Tuning a minibinder against an Actinomycetes DDE endonuclease

A tyrosine on one of the target's helices is the most distinctive residue of this site, offering a broad ring to lie against and a hydroxyl for hydrogen bonding. The target is a DDE endonuclease from Actinomycetes, and the site also includes an exposed strand, a second helix, and several arginines and lysines. The binder is a 77-residue minibinder. The work is computational, so all structures and changes in binding are predicted, not measured.

Target sequence: MAGGKTTAAARDAWVCFLDETGQGLRPPRGRTWARRGVTPVVRVPGRGGSGRVSVVGMVCYKPGHRARLLYRARVSHGRPGERKGLGWQDCRDLLLAAHAQLPGGRLMVVWDRLNIHLQAEMAAFLREHAGWVSAVALPAYAPDLNPAEGVWSYLKRTAMVHLAARSIDQVFQVVKHGLKRMQYRPGLLVGFLAETGLAWDDLRST

Starting binder: MSKEEEIEKLAEEIAKAYKEGKKEVKIKFGGEEFTLDLKNSEGILEYNGLFISVDQPLSNIENIKEVLEIMDRIIKQ

Predicted structure:
Amino acid sequence: MAGGKTTAAARDAWVCFLDETGQGLRPPRGRTWARRGVTPVVRVPGRGGSGRVSVVGMVCYKPGHRARLLYRARVSHGRPGERKGLGWQDCRDLLLAAHAQLPGGRLMVVWDRLNIHLQAEMAAFLREHAGWVSAVALPAYAPDLNPAEGVWSYLKRTAMVHLAARSIDQVFQVVKHGLKRMQYRPGLLVGFLAETGLAWDDLRST
Amino acid sequence: MSKEEEIEKLAEEIAKAYKEGKKEVKIKFGGEEFTLDLKNSEGILEYNGLFISVDQPLSNIENIKEVLEIMDRIIKQ
Repeated sequence: MAGGKTTAAARDAWVCFLDETGQGLRPPRGRTWARRGVTPVVRVPGRGGSGRVSVVGMVCYKPGHRARLLYRARVSHGRPGERKGLGWQDCRDLLLAAHAQLPGGRLMVVWDRLNIHLQAEMAAFLREHAGWVSAVALPAYAPDLNPAEGVWSYLKRTAMVHLAARSIDQVFQVVKHGLKRMQYRPGLLVGFLAETGLAWDDLRST
Repeated sequence: MSKEEEIEKLAEEIAKAYKEGKKEVKIKFGGEEFTLDLKNSEGILEYNGLFISVDQPLSNIENIKEVLEIMDRIIKQ
């Protein structure tokens, strides 16, 4: 069935660009000869990793409202059997929080088709909640159209550029602090959209 | 205590913390725990690894009540 160009509901929605990123613990703290020369025969937590911070975030835009960054972050310490990333439930919870907080509560989510968010459980959630949420996939050949990539790039450039963390928990605190500073700077978030080259008319024509 | 009375009482406590210049406040509401960052007038709500900018100046008690209603909606979903 062909969808219409726009509906009144679609025009009243927040455009929410969703993306995921992850950060691990980096050398030189993790690249000593002692760790390499001795550790292979010594049991350590995790399977060769020292942990990971996983983030799923949305940068949300609507004319007449300030831009917002909402996110969920989780730490994995690299233990056997430990979940290493985010699942569809983390995306679900983020969408529910956005629905609860953003004025009007209606969302059009823009994401990469290759994301695990296209799993059956997420599709069922979107169908069940179609009254307030819909999703649009970015074209596979246009990854630079996602302003959330600007958020990750800025975080790496600013908060993480000189990081000398000794634990994954220290990495998590730096990530959280850097993202919090961006949450207080909606002009920066608007800049990330501008860098993509997308115009408001392009976002609303679908 | 009614939900409305609980919201009013908590809103007054949060407003007091804001006027005293506290940087954050931990809030127990609906059997859950939230942290509200008070550094800026608009705040950041933290719950179970979620981090959400609230859209209302926290210097106004009616806006603080709206934040509590957001928490209620999050719990009920």

In the starting model, the binder's fourth strand runs alongside the target strand, with binder Gly49 and Phe51 making backbone hydrogen bonds to target Ala73 and Tyr71. Binder Ile44 rests against that distinctive tyrosine, Tyr184, and its helix neighbors Lys180 and Gln183. Each step is made from the current lead, meaning the best design so far, and is compared with it.

Step 1 is N40E/Y47Q/D55E, and the calculation strongly disfavors it. In the current lead, binder loop residue Asn40 lies against target Tyr184, Tyr47 on the binder's third strand grazes target Arg72, and binder loop residue Asp55 forms salt bridges with target Arg66 and Arg68. The variant cannot be placed reliably on the target, so its new contacts are unknown and the loss cannot be assigned to one mutation. The starting design remains the current lead.

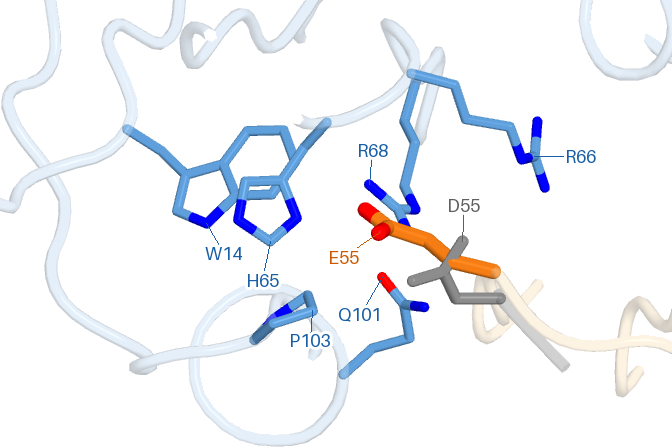
D55E is overlaid on the earlier pose near target Arg66, Arg68 and Gln101, with the old side chain in gray, the new one in orange and target residues in blue. Dashes in these pictures mark polar contacts in a single prediction; a bond that most other predictions lack is treated as absent in the text.

Step 2, Y47E alone, is computed to be very unfavorable. Again there is no trustworthy bound model, and the faint contact between binder Tyr47 and target Arg72 does not explain so large an effect. Both variants that put a flexible polar side chain here fare badly, so the ring may help support the binder's own sheet.

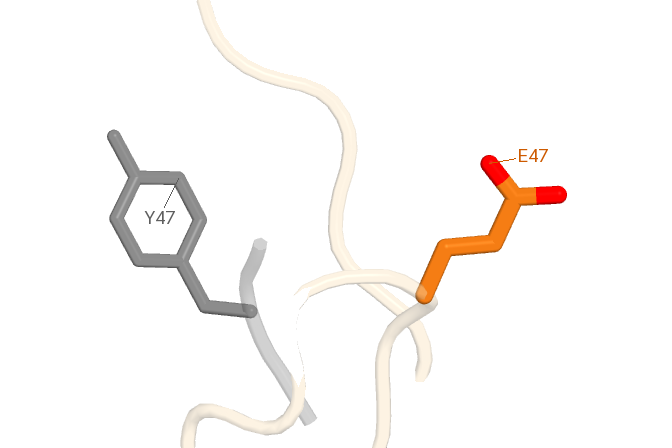
Y47E is overlaid on the earlier pose, with no target residue near enough to be drawn.

In step 3, the E46Y variant is predicted to bind much more weakly. Binder Glu46, also on the third strand, only brushes target Lys176, and the tyrosine version has no dependable pose. Losing a negative charge near that lysine could matter, as could the added bulk, but the contacts do not settle it.

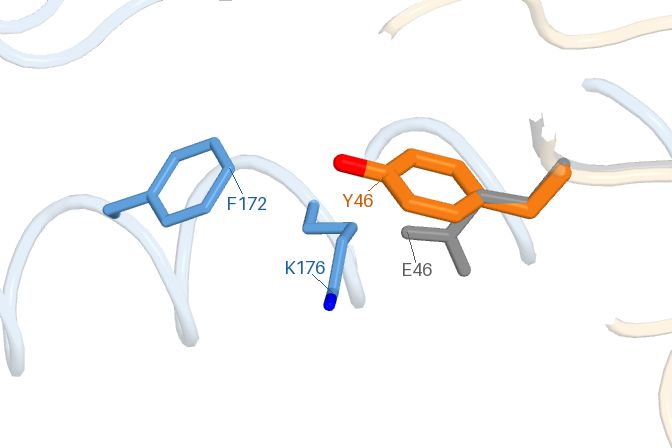
E46Y is overlaid on the earlier pose beside target Phe172 and Lys176.

Step 4 combines L50I/S53Y/I74M and is favored by the calculation. On the binder's fourth strand, Leu50 touches target Arg72 and Leu94, while Ile50 keeps these and adds Asp93 and Ala97. Binder Tyr53 retains the serine's backbone hydrogen bond to target Gln101, gains a hydrogen bond to Arg66, and lies against Arg66, Gln183 and Tyr184. Met74, on the binder's second helix, only skims target Ala97 and Ala100. Meanwhile, binder Ile52 and Asp55 lose their packing against target Ala97 and Arg68, respectively.

Isoleucine generally suits a strand, and tyrosine can span a gap that serine cannot, so either could contribute, but this step does not separate them. All three mutations are carried forward in the current lead.

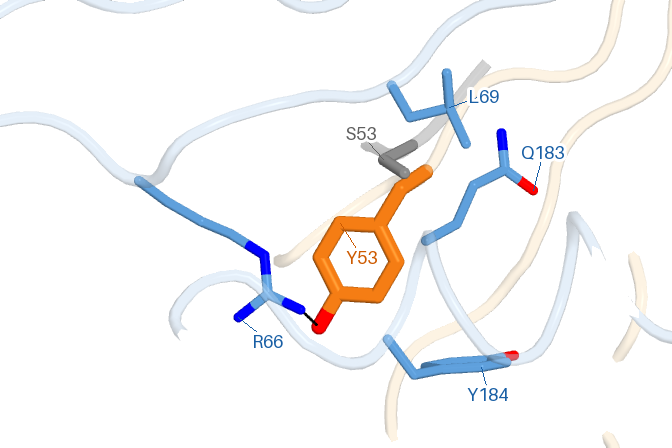
S53Y is shown with target Arg66, Leu69, Gln183 and Tyr184.

Step 5, K39E, is predicted to stabilize the complex. Lys39 sits in a binder loop with no lasting target contact, whereas Glu39 forms a salt bridge with target Lys180. The salt bridge from binder Glu42 to target Arg66, seen in the starting model, also returns. The likely reason for the gain is that a negative charge replaces a positive one beside a basic patch. Glu39 joins the current lead.

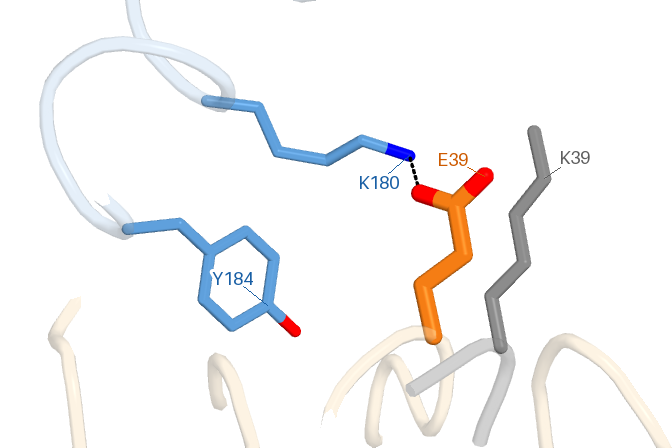
K39E is shown with target Lys180 and Tyr184.

With E42Q/R73K/M74Y, step 6 is predicted to destabilize the complex substantially. Neutral Gln42 loses the binder loop's salt bridge to target Arg66 and its backbone hydrogen bond to Tyr184. On the binder's second helix, Arg73 touches target Ala100 and hydrogen bonds to its backbone, while the shorter lysine holds no steady contact. Binder Tyr74 does settle against target Leu96, Ala97 and Ala100, but the added packing apparently fails to offset the losses. None of these mutations is kept.

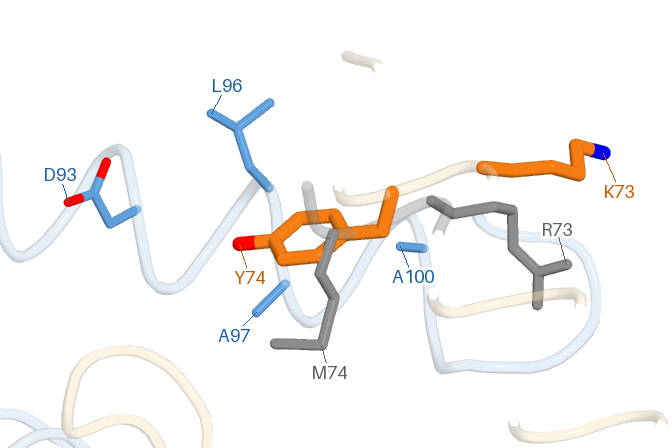
M74Y and R73K are shown with target Asp93, Leu96, Ala97 and Ala100.

Step 7, Y53N/V54S/Q77W, leaves predicted binding about the same. Binder Asn53 gives up the tyrosine's contacts with target Arg66 and Tyr184, keeps the backbone bond to Gln101, and adds a hydrogen bond to the backbone of Gln183. Binder position 54 stays marginal, and Trp77 at the binder's end still touches target Leu96 but lacks the glutamine's hydrogen bond. The ring at 53 thus seems replaceable, although opposing effects could be cancelling. The current lead is unchanged.

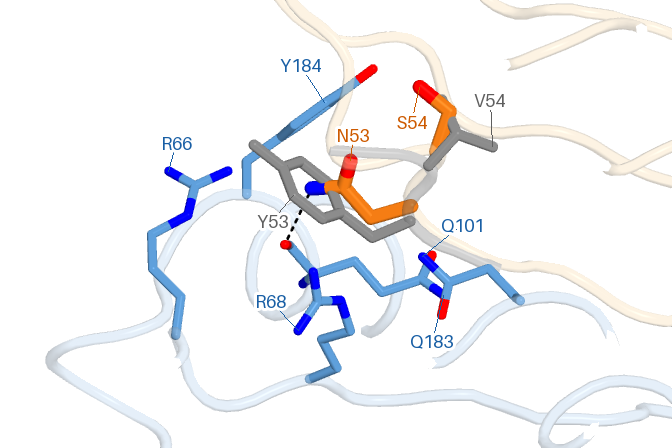
Y53N and V54S are shown with target Arg66, Arg68, Gln101, Gln183 and Tyr184.

Step 8 introduces G43P, which is computed to be favorable. Binder Gly43 hardly reaches target Tyr184, whereas Pro43 makes a backbone hydrogen bond to it. The surrounding loop adjusts as well: binder Glu39 and Glu42 gain backbone hydrogen bonds to target Lys180, and Glu42 now leans on Tyr184. In exchange, Glu39 loses its salt bridge, and binder Asp37 and Asn40 lose their contacts with Tyr184.

Glycine allows many backbone shapes and proline very few, so a reasonable inference is that proline holds the loop in a shape that fits the target helix. The mutation is carried forward.

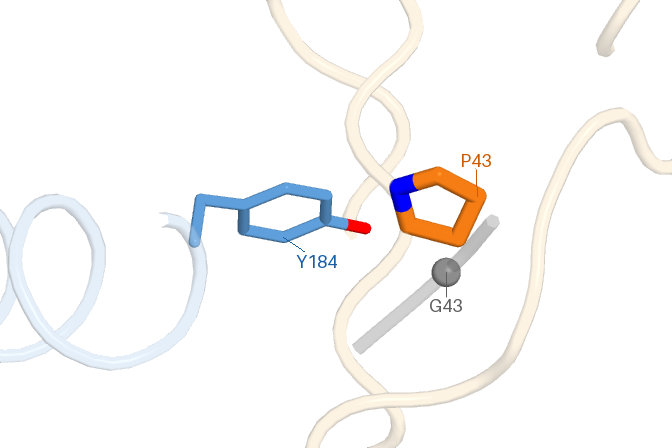
G43P is shown beside target Tyr184.

Step 9 is F51L, and predicted binding is far weaker. Besides pairing its backbone with target Tyr71, binder Phe51 sets its ring against Tyr71, Phe172 and Lys176. The leucine variant yields no reliable complex. Leucine is hydrophobic too, but it is smaller and lacks a flat face, which suggests that this spot depends on size and shape as well as greasiness. Phe51 stays.

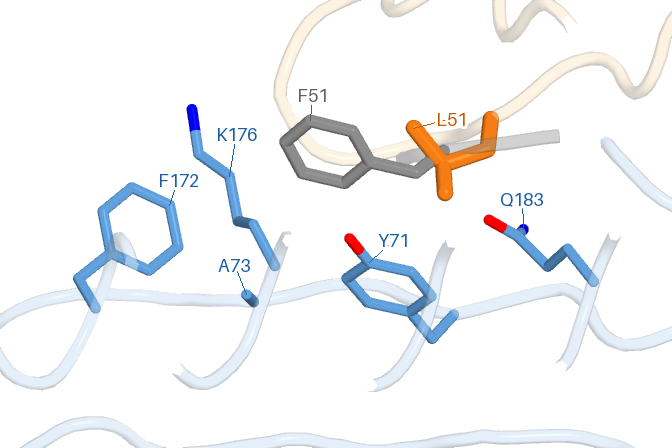
F51L is overlaid on the earlier pose among target Tyr71, Phe172, Lys176 and Gln183.

For step 10, G30R/S41E/Q56K, the calculation is essentially neutral. Binder loop positions 30 and 41 make no persistent target contact before or after. Binder Gln56 touches and hydrogen bonds to target Tyr184, and Lys56 does neither. That interaction may be worth little, or the other mutations may compensate. The current lead stays as it is.

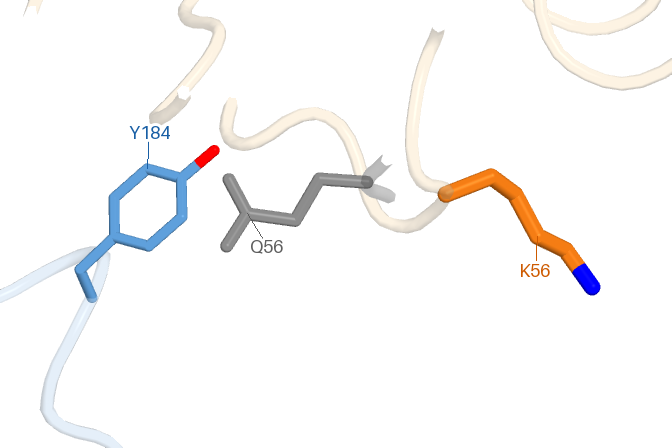
Q56K is shown beside target Tyr184.

Step 11, F51T, is heavily disfavored by the calculation. Binder Thr51 touches target Tyr71 and Gln183 and hydrogen bonds to Gln101 and Gln183, but the backbone pairing with Tyr71 and the packing against Phe172 and Lys176 are gone. Binder Asp37, Glu39 and Glu42 also lose their bonds to target Lys180, and new salt bridges to target Arg66 and Lys176 do not rescue the design. Threonine normally suits a strand, so together with the leucine result this points to the missing aromatic ring.

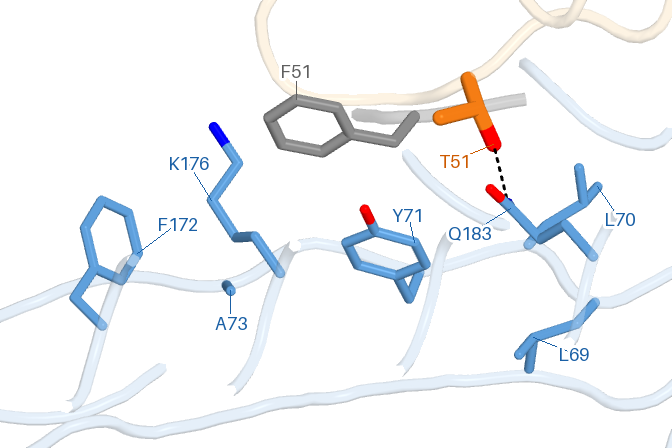
F51T is shown with target Tyr71, Phe172, Lys176 and Gln183.

Step 12 makes P43E/F51L/Q77M and is computed to be highly unfavorable. It changes the binder proline bonded to target Tyr184, the ring lying against target Tyr71 and Phe172, and the glutamine bonded to the backbone of target Leu96. No convincing pose emerges. Since F51L alone has a similar result, it could account for the whole loss, and little can be learned about the other two mutations.

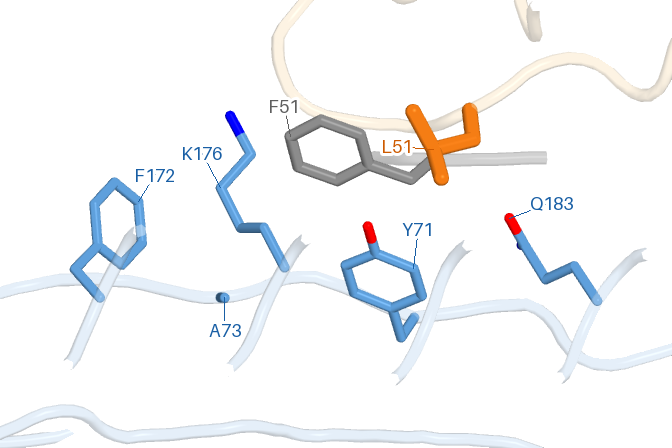
F51L is shown with target Tyr71, Ala73, Phe172, Lys176 and Gln183.

In step 13, E42T/I44P/Q56M is predicted to destabilize the complex greatly. Ile44, on the binder's third strand, covers target Lys180, Gln183 and Tyr184, while Pro44 has no stable contact. Binder Thr42 stays against Tyr184 but loses the backbone bond to Lys180, and binder Met56 lets go of Tyr184. Elsewhere, binder Glu39 and Pro43 lose their backbone bonds to the target, and Phe51 parts from target Phe172.

Proline lacks the backbone NH used in sheet pairing, which makes I44P the natural suspect, though it is not tested alone. The variant is dropped.

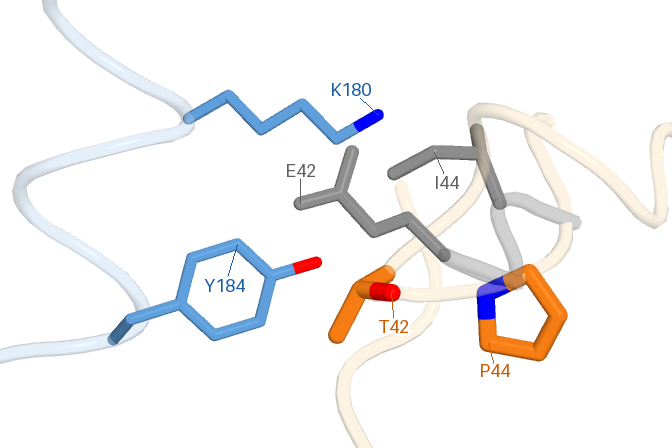
I44P and E42T are shown near target Lys180 and Tyr184, with the old binder overlaid on the new pose.

Step 14, K9R, makes no appreciable difference to computed binding. Position 9 is on the binder's first helix, and neither side chain engages the target. That fits a swap that preserves charge away from the interface, and Lys9 is retained.

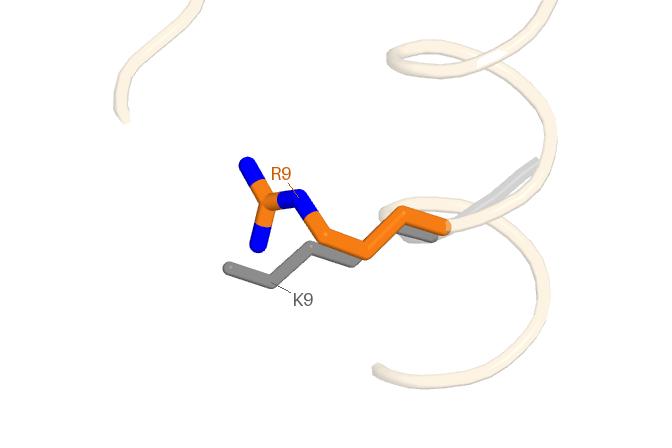
K9R is shown with no target residue close enough to be drawn.

Step 15 is D37N, which is predicted to bind about as tightly as the current lead. Asp37, on the binder's second strand, forms a salt bridge with target Lys180, which Asn37 only grazes. Binder Glu42 and Tyr53 gain packing against target Lys180 and Gln183, respectively, while binder Ile52 loses its contact with target Leu70. The bridge seems dispensable, perhaps because these small shifts balance its loss. Asp37 stays.

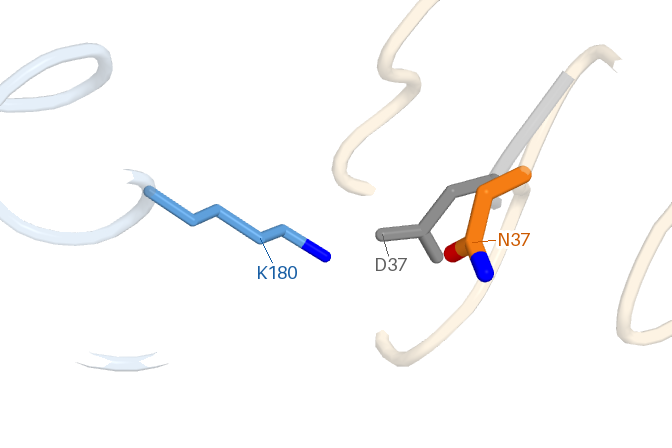
D37N is shown beside target Lys180.

Step 16, I50M, is computed to be roughly neutral. Binder Met50 meets the same target residues as the isoleucine: Arg72, Asp93, Leu94 and Ala97. This patch appears to accept hydrophobic side chains of similar size but different shape. The mutation is not adopted.

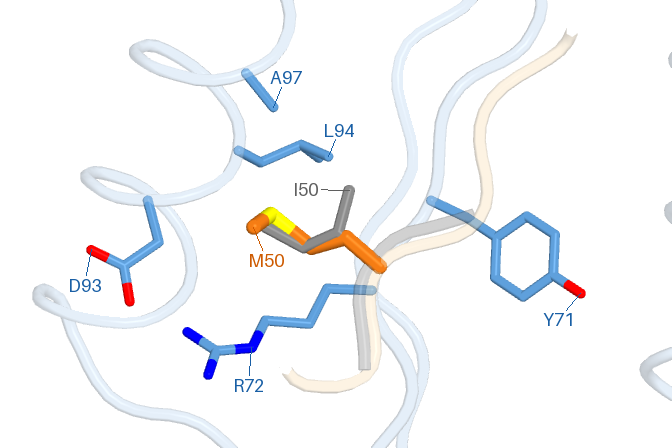
I50M is shown with target Tyr71, Arg72, Asp93, Leu94 and Ala97.

The best design overall comes from step 8. It carries K39E/G43P/L50I/S53Y/I74M and is predicted to bind far more tightly than the starting binder.

Final binder: MSKEEEIEKLAEEIAKAYKEGKKEVKIKFGGEEFTLDLENSEPILEYNGIFIYVDQPLSNIENIKEVLEIMDRMIKQ

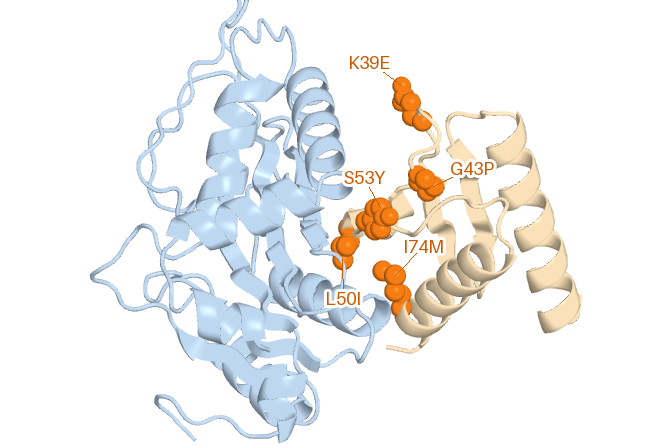
The whole final complex is shown with the target in pale blue, the binder in pale orange and the side chains that differ from the start as orange spheres.

Against this target, the predictions favor a binder strand that pairs with the backbone at target Tyr71 and Ala73 and carries hydrophobic side chains. On the binder, that means phenylalanine at 51, a medium-sized residue such as isoleucine or methionine at 50, and Ile52 against target Leu70 and Gln101. Beside target Lys180 and Tyr184, they favor an acidic binder loop with Glu39 and Pro43, followed by Ile44. Binder Glu42 and Arg73 also look worth keeping, though the evidence comes from combined mutations, while positions 37, 53 and 56 appear more forgiving.

The predictions argue against shrinking binder Phe51 to leucine or threonine and, less directly, against proline at 44. They also favor leaving binder Glu46 and Tyr47 in place: both scarcely contact the target, yet the single mutation tried at each is computed to be very unfavorable.